# Substitutions in a nanobody against a tetratricopeptide repeat protein

The target is a tetratricopeptide repeat protein from the spotted fever group.

Target sequence: MFNKQPESVANDFEKELAECDKTIKQNPSDADSYIGYGFRLRILGLRFPEKYELALEAYNKAIEFNPNDAKAYFYKGLALDALQEYEEAI

Starting nanobody, numbered sequentially along the chain: QVQLAESGGGLVQPGGSLRLSCSASGGFGLFTTTGWYRQAPGKQRELVASITGEIDPTTNYADSVKGRFTISRDNVEKRVYLEMNNLKPEDTAVYYCNAERLGDDYWGQGTQVTVSS

The two are predicted to dock like this:
């Protein structure tokens, strides 16, 4: 059984983001691809807070291509809360 | 505003070495993949080397440069490097820094590398 370290978990998400880049290149108007991107950026933001702002950018892209997608607004709210909490801690 | 800037190009004799450097405004932490492409006169732009991830990075090289070129990233200096050894005339090209995020590609203006006696 293999044990994952915190660095290995973050590396897995970084590689998944690269796959998301490929998916978006193939279909640049697919709102769900941007939601997946933003989700991984928000989780990475727990360790790399600069990624919270990029997560917001990803969710804004998702909303641009599907303005009626409740998921995108919900996750954008989570990312905004996380960014505000980080900015208040520093 | 993403801005990439290359440096380190020049004229070198066959068998020589050069080290290219790329900087990004704000560093490379917001990109999934960064790397180097090159375009020789009359040819299409081709991947030379890429690096994906920050903690345990994965590198990829074109077959024509394996064993001679090394890509690396310095997170403290916020630079990506291409160390080019044993240069050959066929390595003559404009070399471009590239970075990817959110499905978009960002490019520098390029730096000329010329390998000639």
């Amino acid at each position: 059984m293999f044990n994952k370290q915190p660095e290995s978990v973050a590396n897995d998400f970084e590689k998944e983001l690269a796959e998301c880049d490929k998916t978006i290149k193939q279909n640049p108007s697919d709102a769900d691809s941007y939601i997946g991107y933003g989700f991984r950026l928000r989780i990475l933001g727990l360790r790399f807070p600069e990624k919270y702002e990029l997560a917001l950018e990803a969710y804004n892209k998702a909303i641009e291509f599907n303005p009626n997608d409740a998921k995108a607004y919900f996750y954008k709210g989570l990312a905004l809360d996380a960014l505000q909490e980080y900015e208040e801690a520093i | 505003q993403v801005q990439l800037a290359e440096s380190g190009g020049g004229l070198v004799q066959p068998g020589g070495s050069l080290r290219l450097s790329c900087s990004a405004s704000g560093g490379f932490g917001l990109f999934t993949t960064t790397g180097w492409y090159r375009q020789a006169p009359g040819k299409q732009r081709e991947l030379v080397a890429s690096i994906t991830g920050e903690i345990d990075p994965t590198t990829n090289y074109a077959d024509s440069v394996k064993g001679r070129f090394t890509i690396s990233r310095d997170n403290v200096e916020k630079r990506v490097y291409l160390e080019m050894n044993n240069l050959k005339p066929e390595d003559t090209a404009v070399y471009y820094c590239n970075a990817e995020r959110l499905g978009d590609d960002y490019w520098g203006q390029g730096t000329q590398v010329t390998v000639s006696s």

All structures and binding changes here were predicted by computation, and none was measured.

## Step 1: R101K+L102W

In the binder's CDR3, Arg101 rested on target Leu54. Leu102 lay against target Tyr37, Leu54, Glu57 and Ala58, with backbone hydrogen bonds to Asp21 and Tyr37. The sequence containing R101K+L102W was predicted to bind far more loosely than the starting design, which remained the reference. No reliable pose emerged. Tryptophan may have been too bulky for the leucine's site, though the lysine could also have contributed.

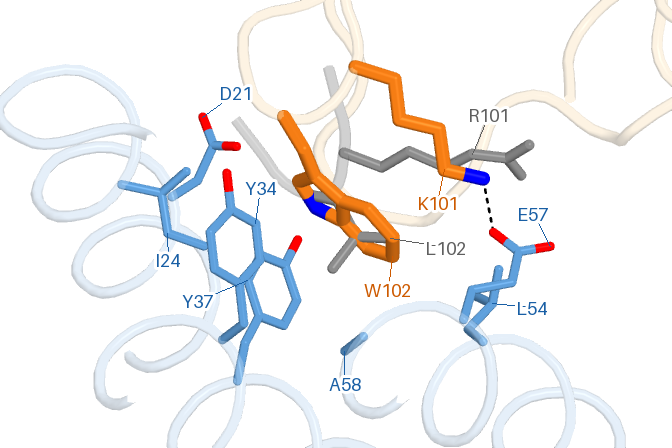
R101K+L102W near target Tyr37, Leu54, Glu57 and Ala58, with old side chains in gray, new ones in orange and target residues in blue. The close-ups each come from a single predicted structure, whose polar contacts are dashed; the description keeps to bonds found in a majority of the models.

## Step 2: L102D+G103K

This pair replaced binder Leu102 and its neighbor Gly103, whose backbone also hydrogen-bonded to target Asp21. Swapped into the reference, L102D+G103K severely impaired predicted binding. The complex could not be modelled with confidence. Aspartate would put a charge on a largely nonpolar patch, and lysine might crowd the loop's close approach to the target.

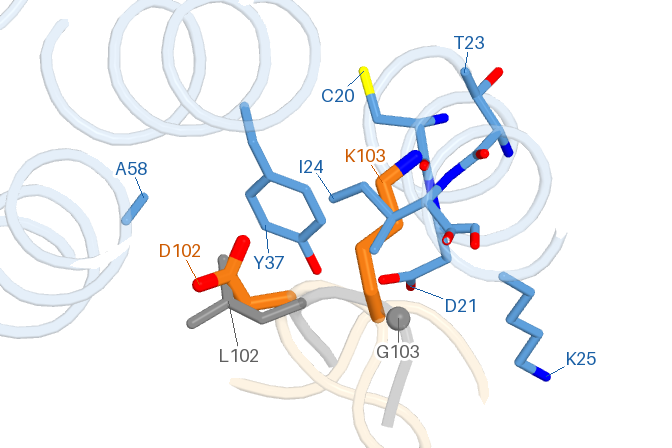
L102D+G103K laid onto the earlier pose, near target Asp21, Ile24, Lys25 and Tyr37.

## Step 3: L30A+G103S

Binder Leu30, in CDR1, leaned on target Glu50, Lys51 and Leu54, while Gly103 bonded to Asp21. L30A+G103S appeared highly detrimental to predicted binding. The variant's position on the target was uncertain, but alanine was probably too short to cover the surface that leucine had.

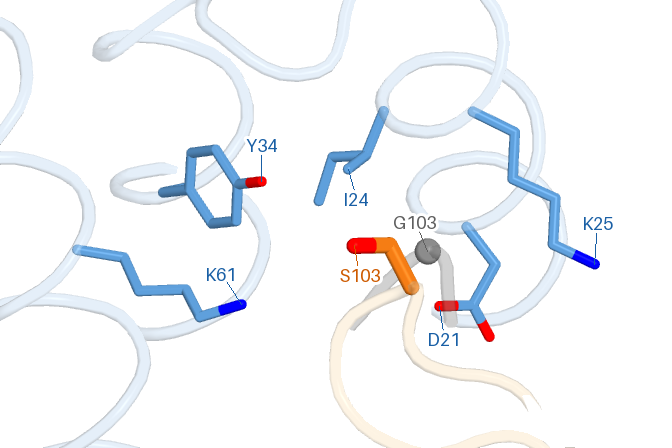
G103S near target Asp21, Ile24, Lys25 and Tyr34.

## Step 4: T32S+G103S

Here G103S was paired with a substitution at CDR1 Thr32, which touched target Leu17 and Ala18 and both packed against and hydrogen-bonded to Asp21. The predicted binding outlook for T32S+G103S was negative.

Ser32 kept the hydrogen bond but lost the packing, and Ser103 bonded to target Tyr34. The pose shifted, adding salt bridges from binder Arg101 and Asp104 to target Glu57 and Lys61 but breaking Leu102's backbone bond to Asp21. The milder loss than in step 3 suggested that L30A had cost more than T32S.

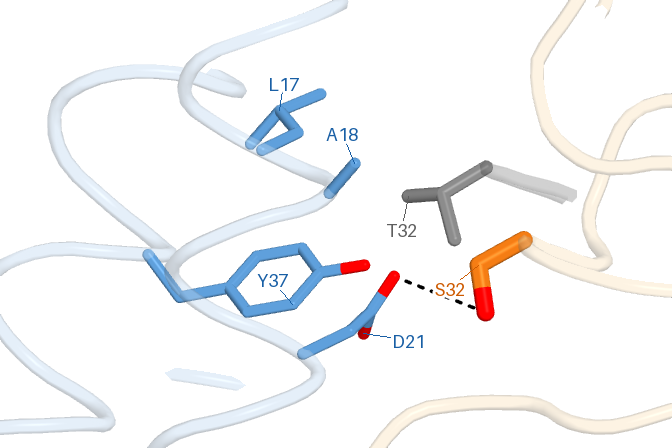
T32S near target Leu17, Ala18, Asp21 and Tyr37.

## Step 5: G29S+E54Y

Binder Gly29, in CDR1, made a backbone hydrogen bond to target Lys51. Glu54, in CDR2, made one to target Glu14, which brought two negative side chains close together. Swapping in G29S+E54Y left the nanobody a stronger predicted binder, and this became the reference.

Both backbone bonds survived, although binder Ile55 lost contact with target Glu7. Relief of the charge repulsion was a plausible reason for the gain, but the serine's share could not be separated.

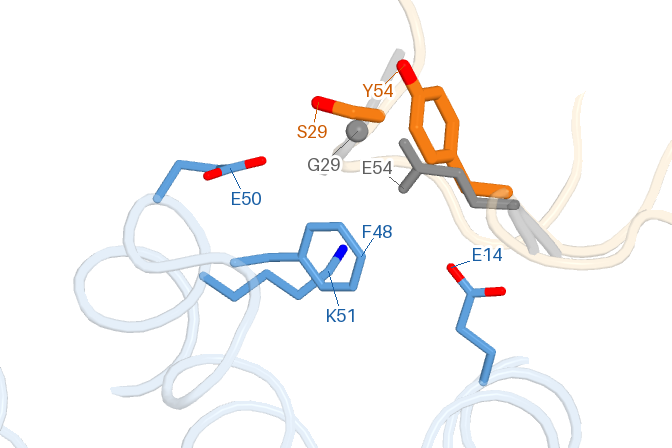
G29S+E54Y near target Glu14, Phe48, Glu50 and Lys51.

## Step 6: S29L+I55E

Binder Ser29 held the backbone bond to target Lys51. Ile55, in CDR2, sat against target Ala10, Glu14 and Phe48, with a backbone bond to Glu14. In mutant S29L+I55E, predicted binding was greatly diminished.

Leu29 made no lasting contact, and Glu55 kept only the backbone bond. The pose moved, and new salt bridges to target Glu50 and Glu57 came with the loss of binder Thr32's hold on Leu17, Ala18 and Asp21. An acid was probably a poor substitute for nonpolar packing beside Glu14.

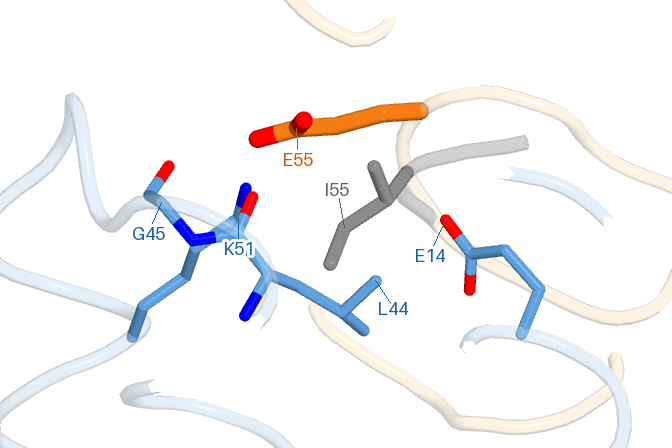
I55E near target Glu14, Leu44 and Lys51, with the old binder laid onto the new pose.

## Step 7: T32Y+T33S

Binder Thr32 contacted target Leu17, Ala18 and Asp21, whereas Thr33 only grazed Ala18. The sequence containing T32Y+T33S was predicted to bind more tightly and became the reference.

Tyr32 packed against Ala18 and Asp21 without threonine's hydrogen bond, and Ser33 had no persistent contact. Binder Tyr54 now settled against target Leu17, Tyr37 and Leu41. Burying that ring may have outweighed the losses, which included Ile55's contacts with target Ala10 and Phe48 and Leu102's backbone bond to Asp21.

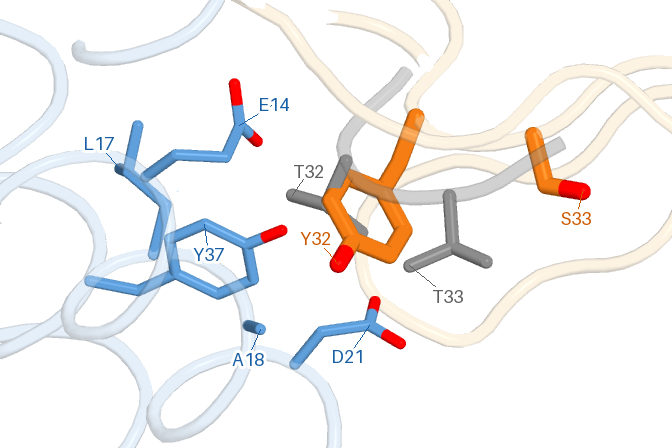
T32Y+T33S near target Leu17, Ala18, Asp21 and Tyr37.

## Step 8: I55V+G103R

Binder Ile55 now nestled among target Phe13, Glu14, Leu17 and Leu44, while Gly103 merely brushed Asp21, Ile24 and Lys25. Introduced into the reference, I55V+G103R sharply impaired predicted binding.

Arg103 reached target Ile24, but Val55 retained only the backbone bond to Glu14. Valine, one carbon shorter, may have been unable to fill the site, and arginine's charge may have been unwelcome near target Lys25.

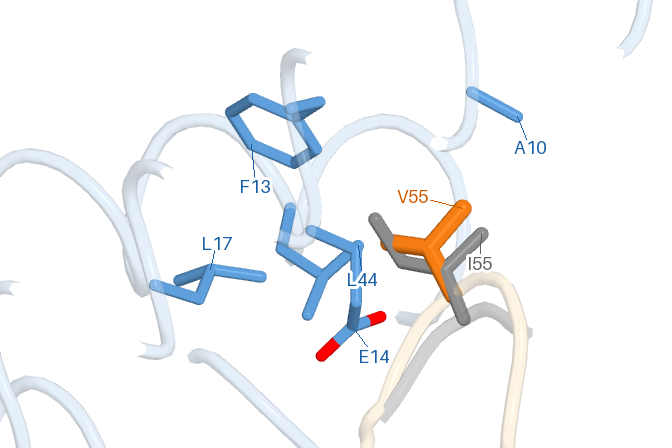
I55V near target Ala10, Phe13, Glu14, Leu17 and Leu44.

## Step 9: L30E+L102H

Binder Leu30 lay on target Glu50 and Lys51, and Leu102 on Tyr37, Leu54, Glu57, Ala58 and Lys61. L30E+L102H appeared very damaging to modelled binding. No trustworthy pose was found. Both substitutions traded a hydrophobic side chain for a polar one, and the glutamate may also have been repelled by target Glu50.

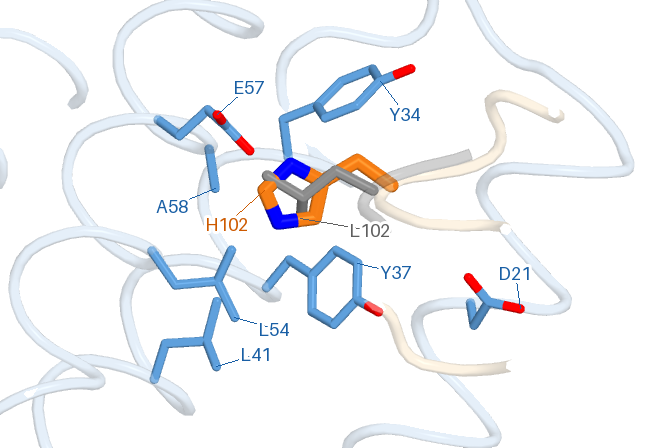
L102H near target Tyr37, Leu54, Glu57 and Ala58.

## Step 10: D56T+G103A

Binder Asp56, in CDR2, made a backbone bond to target Glu14, and Gly103 still only skimmed Asp21, Ile24 and Lys25. The predicted outlook for D56T+G103A was positive, and the pair entered the reference.

Thr56 kept the backbone bond, packed against target Ala10 and hydrogen-bonded to Asn11. Ala103 and Leu102 both gained contact with target Ile24. Removing another acid near Glu14 may have helped. So may a small nonpolar methyl at position 103, where the variants with serine, lysine and arginine had all lost ground.

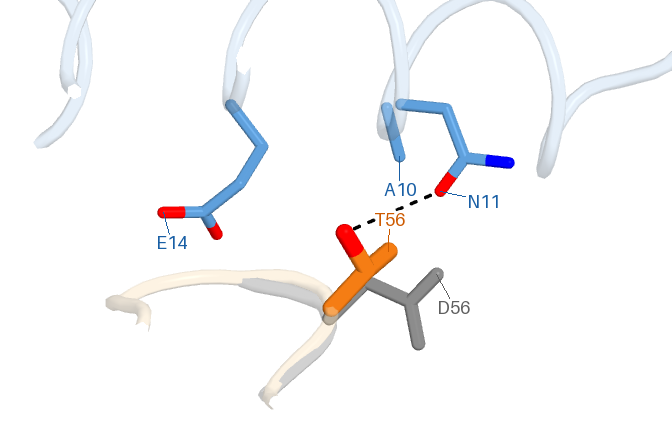
D56T near target Ala10, Asn11 and Glu14.

## Step 11: G53A+D104N

Binder Gly53, in CDR2, lightly touched target Glu14. Asp104, in CDR3, formed a salt bridge with target Lys61 while lying near the like-charged Glu57. Swapping in G53A+D104N made the nanobody a much weaker predicted binder.

Neither new residue held a stable contact, and binder Ile55 came off target Leu17. The salt bridge may have been worth more than the repulsion cost, or CDR2 may have needed glycine's backbone freedom.

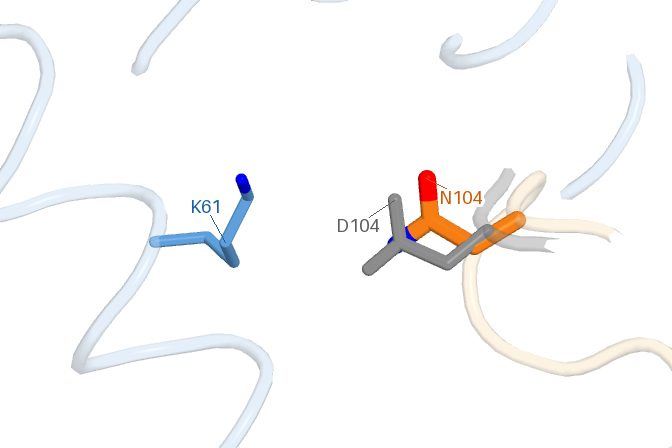
D104N near target Lys61.

## Step 12: G53H+I55W

Binder Gly53 sat at the edge of target Glu14, and Ile55 packed among Ala10, Phe13, Glu14, Leu17 and Leu44. Mutant G53H+I55W showed greatly diminished predicted binding.

His53 found no steady partner. Trp55 kept Ala10 and the backbone bond to Glu14 but otherwise lay against target Arg47 and Phe48. Binder Tyr54 lost its bond to Glu14 and its packing on Leu41 and Leu44. Despite some new contacts elsewhere, the larger side chains seemed to have unseated CDR2.

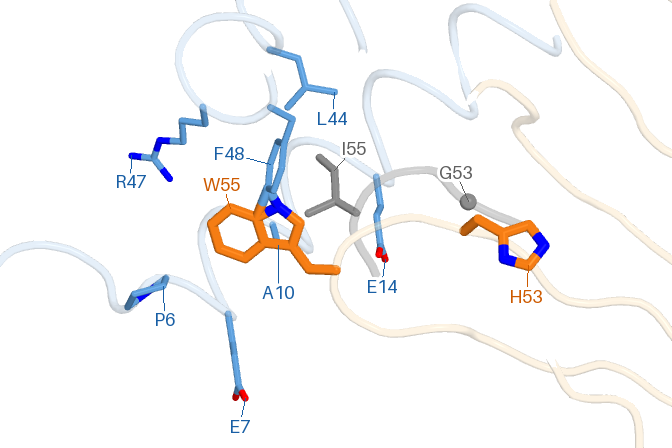
G53H+I55W near target Ala10, Glu14, Leu44, Arg47 and Phe48.

## Step 13: R101Q+D104K

Binder Arg101 lay along target Leu54 and Glu57 and was salt-bridged to the latter, while Asp104 paired with Lys61. The sequence containing R101Q+D104K was expected to bind much more loosely. Its pose was unreliable. Neither salt bridge could have survived this chemistry, and Lys104 would probably have faced a like charge in target Lys61.

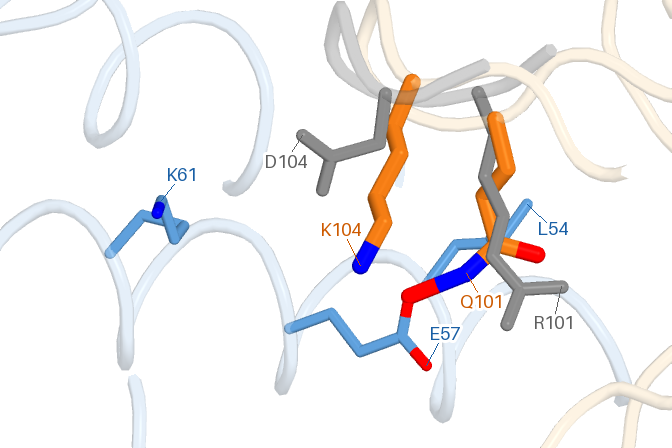
R101Q+D104K near target Leu54, Glu57 and Lys61.

## Step 14: L30V+D104G

Binder Leu30 now rested on target Glu50 and Leu54, and Asp104 was bridged to Lys61. Placed in the reference, L30V+D104G badly impaired computed binding. There was no dependable pose to inspect. Valine's shorter reach and the missing acid were both plausible causes.

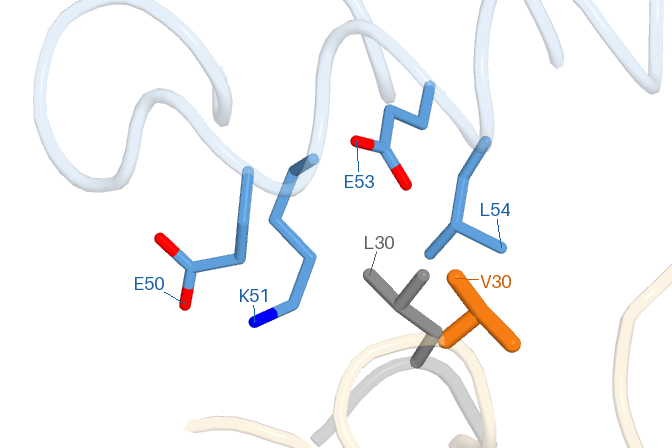
L30V laid onto the earlier pose, near target Glu50, Lys51, Glu53 and Leu54.

## Step 15: Y32G+Y54Q

Binder Tyr32 packed against target Asp21. Tyr54 was surrounded by target Leu17, Tyr37, Leu41, Leu44, Lys51 and Leu54, with its backbone bonded to Glu14. Y32G+Y54Q appeared strongly detrimental to predicted binding.

Gly32 lost contact, and Gln54 kept only the backbone bond. Binder Ser29, Ile55 and Thr56 also let go of target Lys51, Leu17 and Asn11, respectively. These wider losses suggested that the aromatic rings had helped to seat both loops.

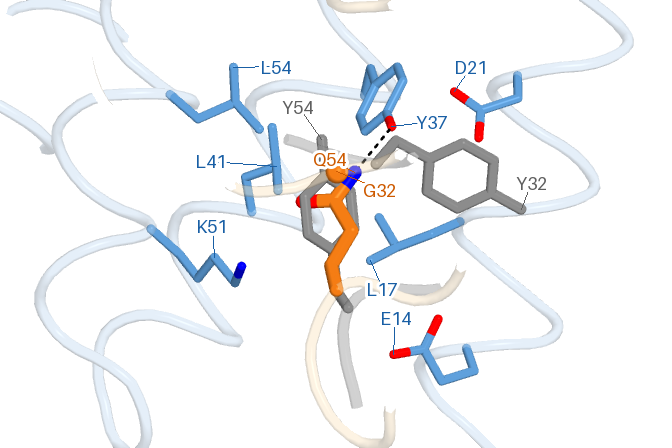
Y32G+Y54Q near target Leu17, Asp21, Tyr37, Leu41 and Leu54.

## Step 16: Y32S+Y54E

The same binder tyrosines were replaced, one lying on target Asp21 and the other in the leucine-rich patch around Tyr37. The predicted outlook for Y32S+Y54E was strongly negative.

Ser32 scarcely reached Asp21. Glu54 kept the backbone bond but lost the packing and restored the repulsion with target Glu14, while binder Ile55 left Phe13, Leu17 and Leu44. Since neutral glutamine had also lost this packing, the site probably favored a large hydrophobic surface as well as the absence of negative charge.

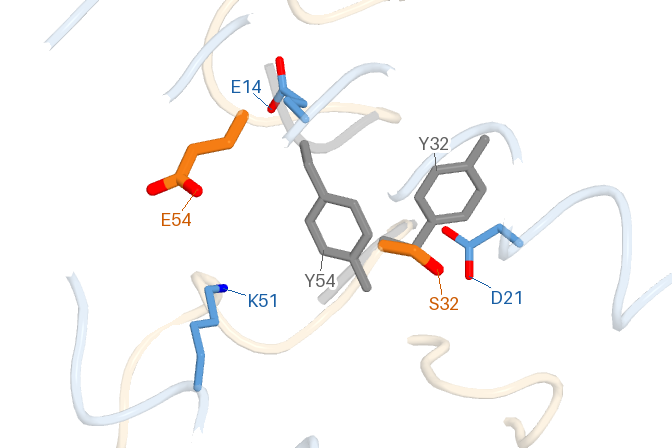
Y32S+Y54E near target Glu14, Asp21 and Lys51, with the old binder laid onto the new pose.

## Step 17: S29H+L30P

Binder Ser29 bonded through its backbone to target Lys51, and Leu30 covered Glu50 and Leu54. Swapping in S29H+L30P left a far weaker predicted binder.

His29 only brushed target Glu57, and Pro30 made glancing contact with Lys51 and Leu54. A bulky residue at position 29 had again coincided with loss of the backbone bond, and proline may have distorted the loop.

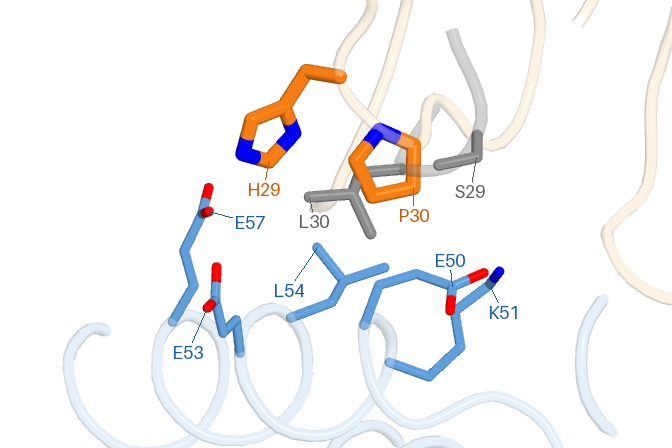
S29H+L30P near target Glu50, Lys51, Leu54 and Glu57.

## Step 18: L30I+E100I

Binder Leu30 lay on target Glu50 and Leu54. Glu100, in CDR3, packed against and salt-bridged to target Lys25, close to the like-charged Asp21. For mutant L30I+E100I, predicted binding was much diminished.

Ile30 hardly touched Leu54, and Ile100 kept the packing on Lys25 without the salt bridge. Binder Tyr32 and Ala103 gained packing, while Ile55 and Arg101 lost some. Isoleucine branches closer to the backbone than leucine, so shape may have mattered at position 30, alongside the lost charge pair.

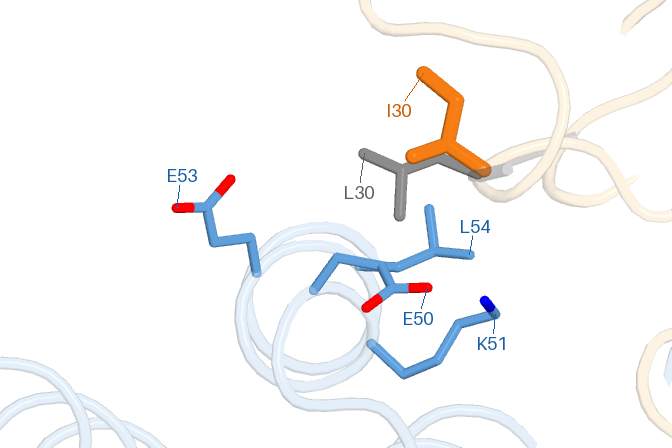
L30I near target Glu50, Lys51, Glu53 and Leu54.

## The final design and what the target wants

The best design was the reference from step 10, carrying G29S+T32Y+T33S+E54Y+D56T+G103A. It had a confidently modelled interface and was predicted to bind far better than the start.

Final sequence: QVQLAESGGGLVQPGGSLRLSCSASGGFSLFYSTGWYRQAPGKQRELVASITGYITPTTNYADSVKGRFTISRDNVEKRVYLEMNNLKPEDTAVYYCNAERLADDYWGQGTQVTVSS

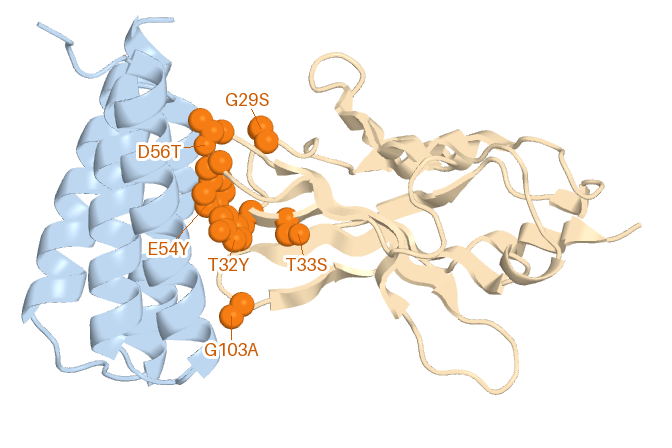
The whole final complex, with the target in pale blue, the binder in pale orange and the side chains that differ from the start as orange spheres.

Because substitutions came in pairs, preferences at single positions remain inferences. The predictions favored hydrophobic side chains fitted closely to the target's helices. Binder Tyr54 covered the patch around target Leu17, Tyr37, Leu41 and Leu44, with Ile55 beside it on Phe13 and Leu17. Leu102 lay between target Ile24, Tyr37 and Ala58, Leu30 on Glu50 and Leu54, and Tyr32 on Asp21.

Near target Glu14, the predictions favored uncharged residues at binder positions 54 to 56, with their backbone bonds intact and threonine reaching Asn11. They also favored keeping the salt bridges from binder Glu100, Arg101 and Asp104 to target Lys25, Glu57 and Lys61. Small residues suited the remaining sites: serine at 29, glycine at 53 and alanine at 103.

On this evidence, a design should avoid acids beside target Glu14, bulk at those small-residue positions, and polar replacements for the hydrophobic anchors. Even conservative changes to binder Leu30 and Ile55 came with large predicted losses.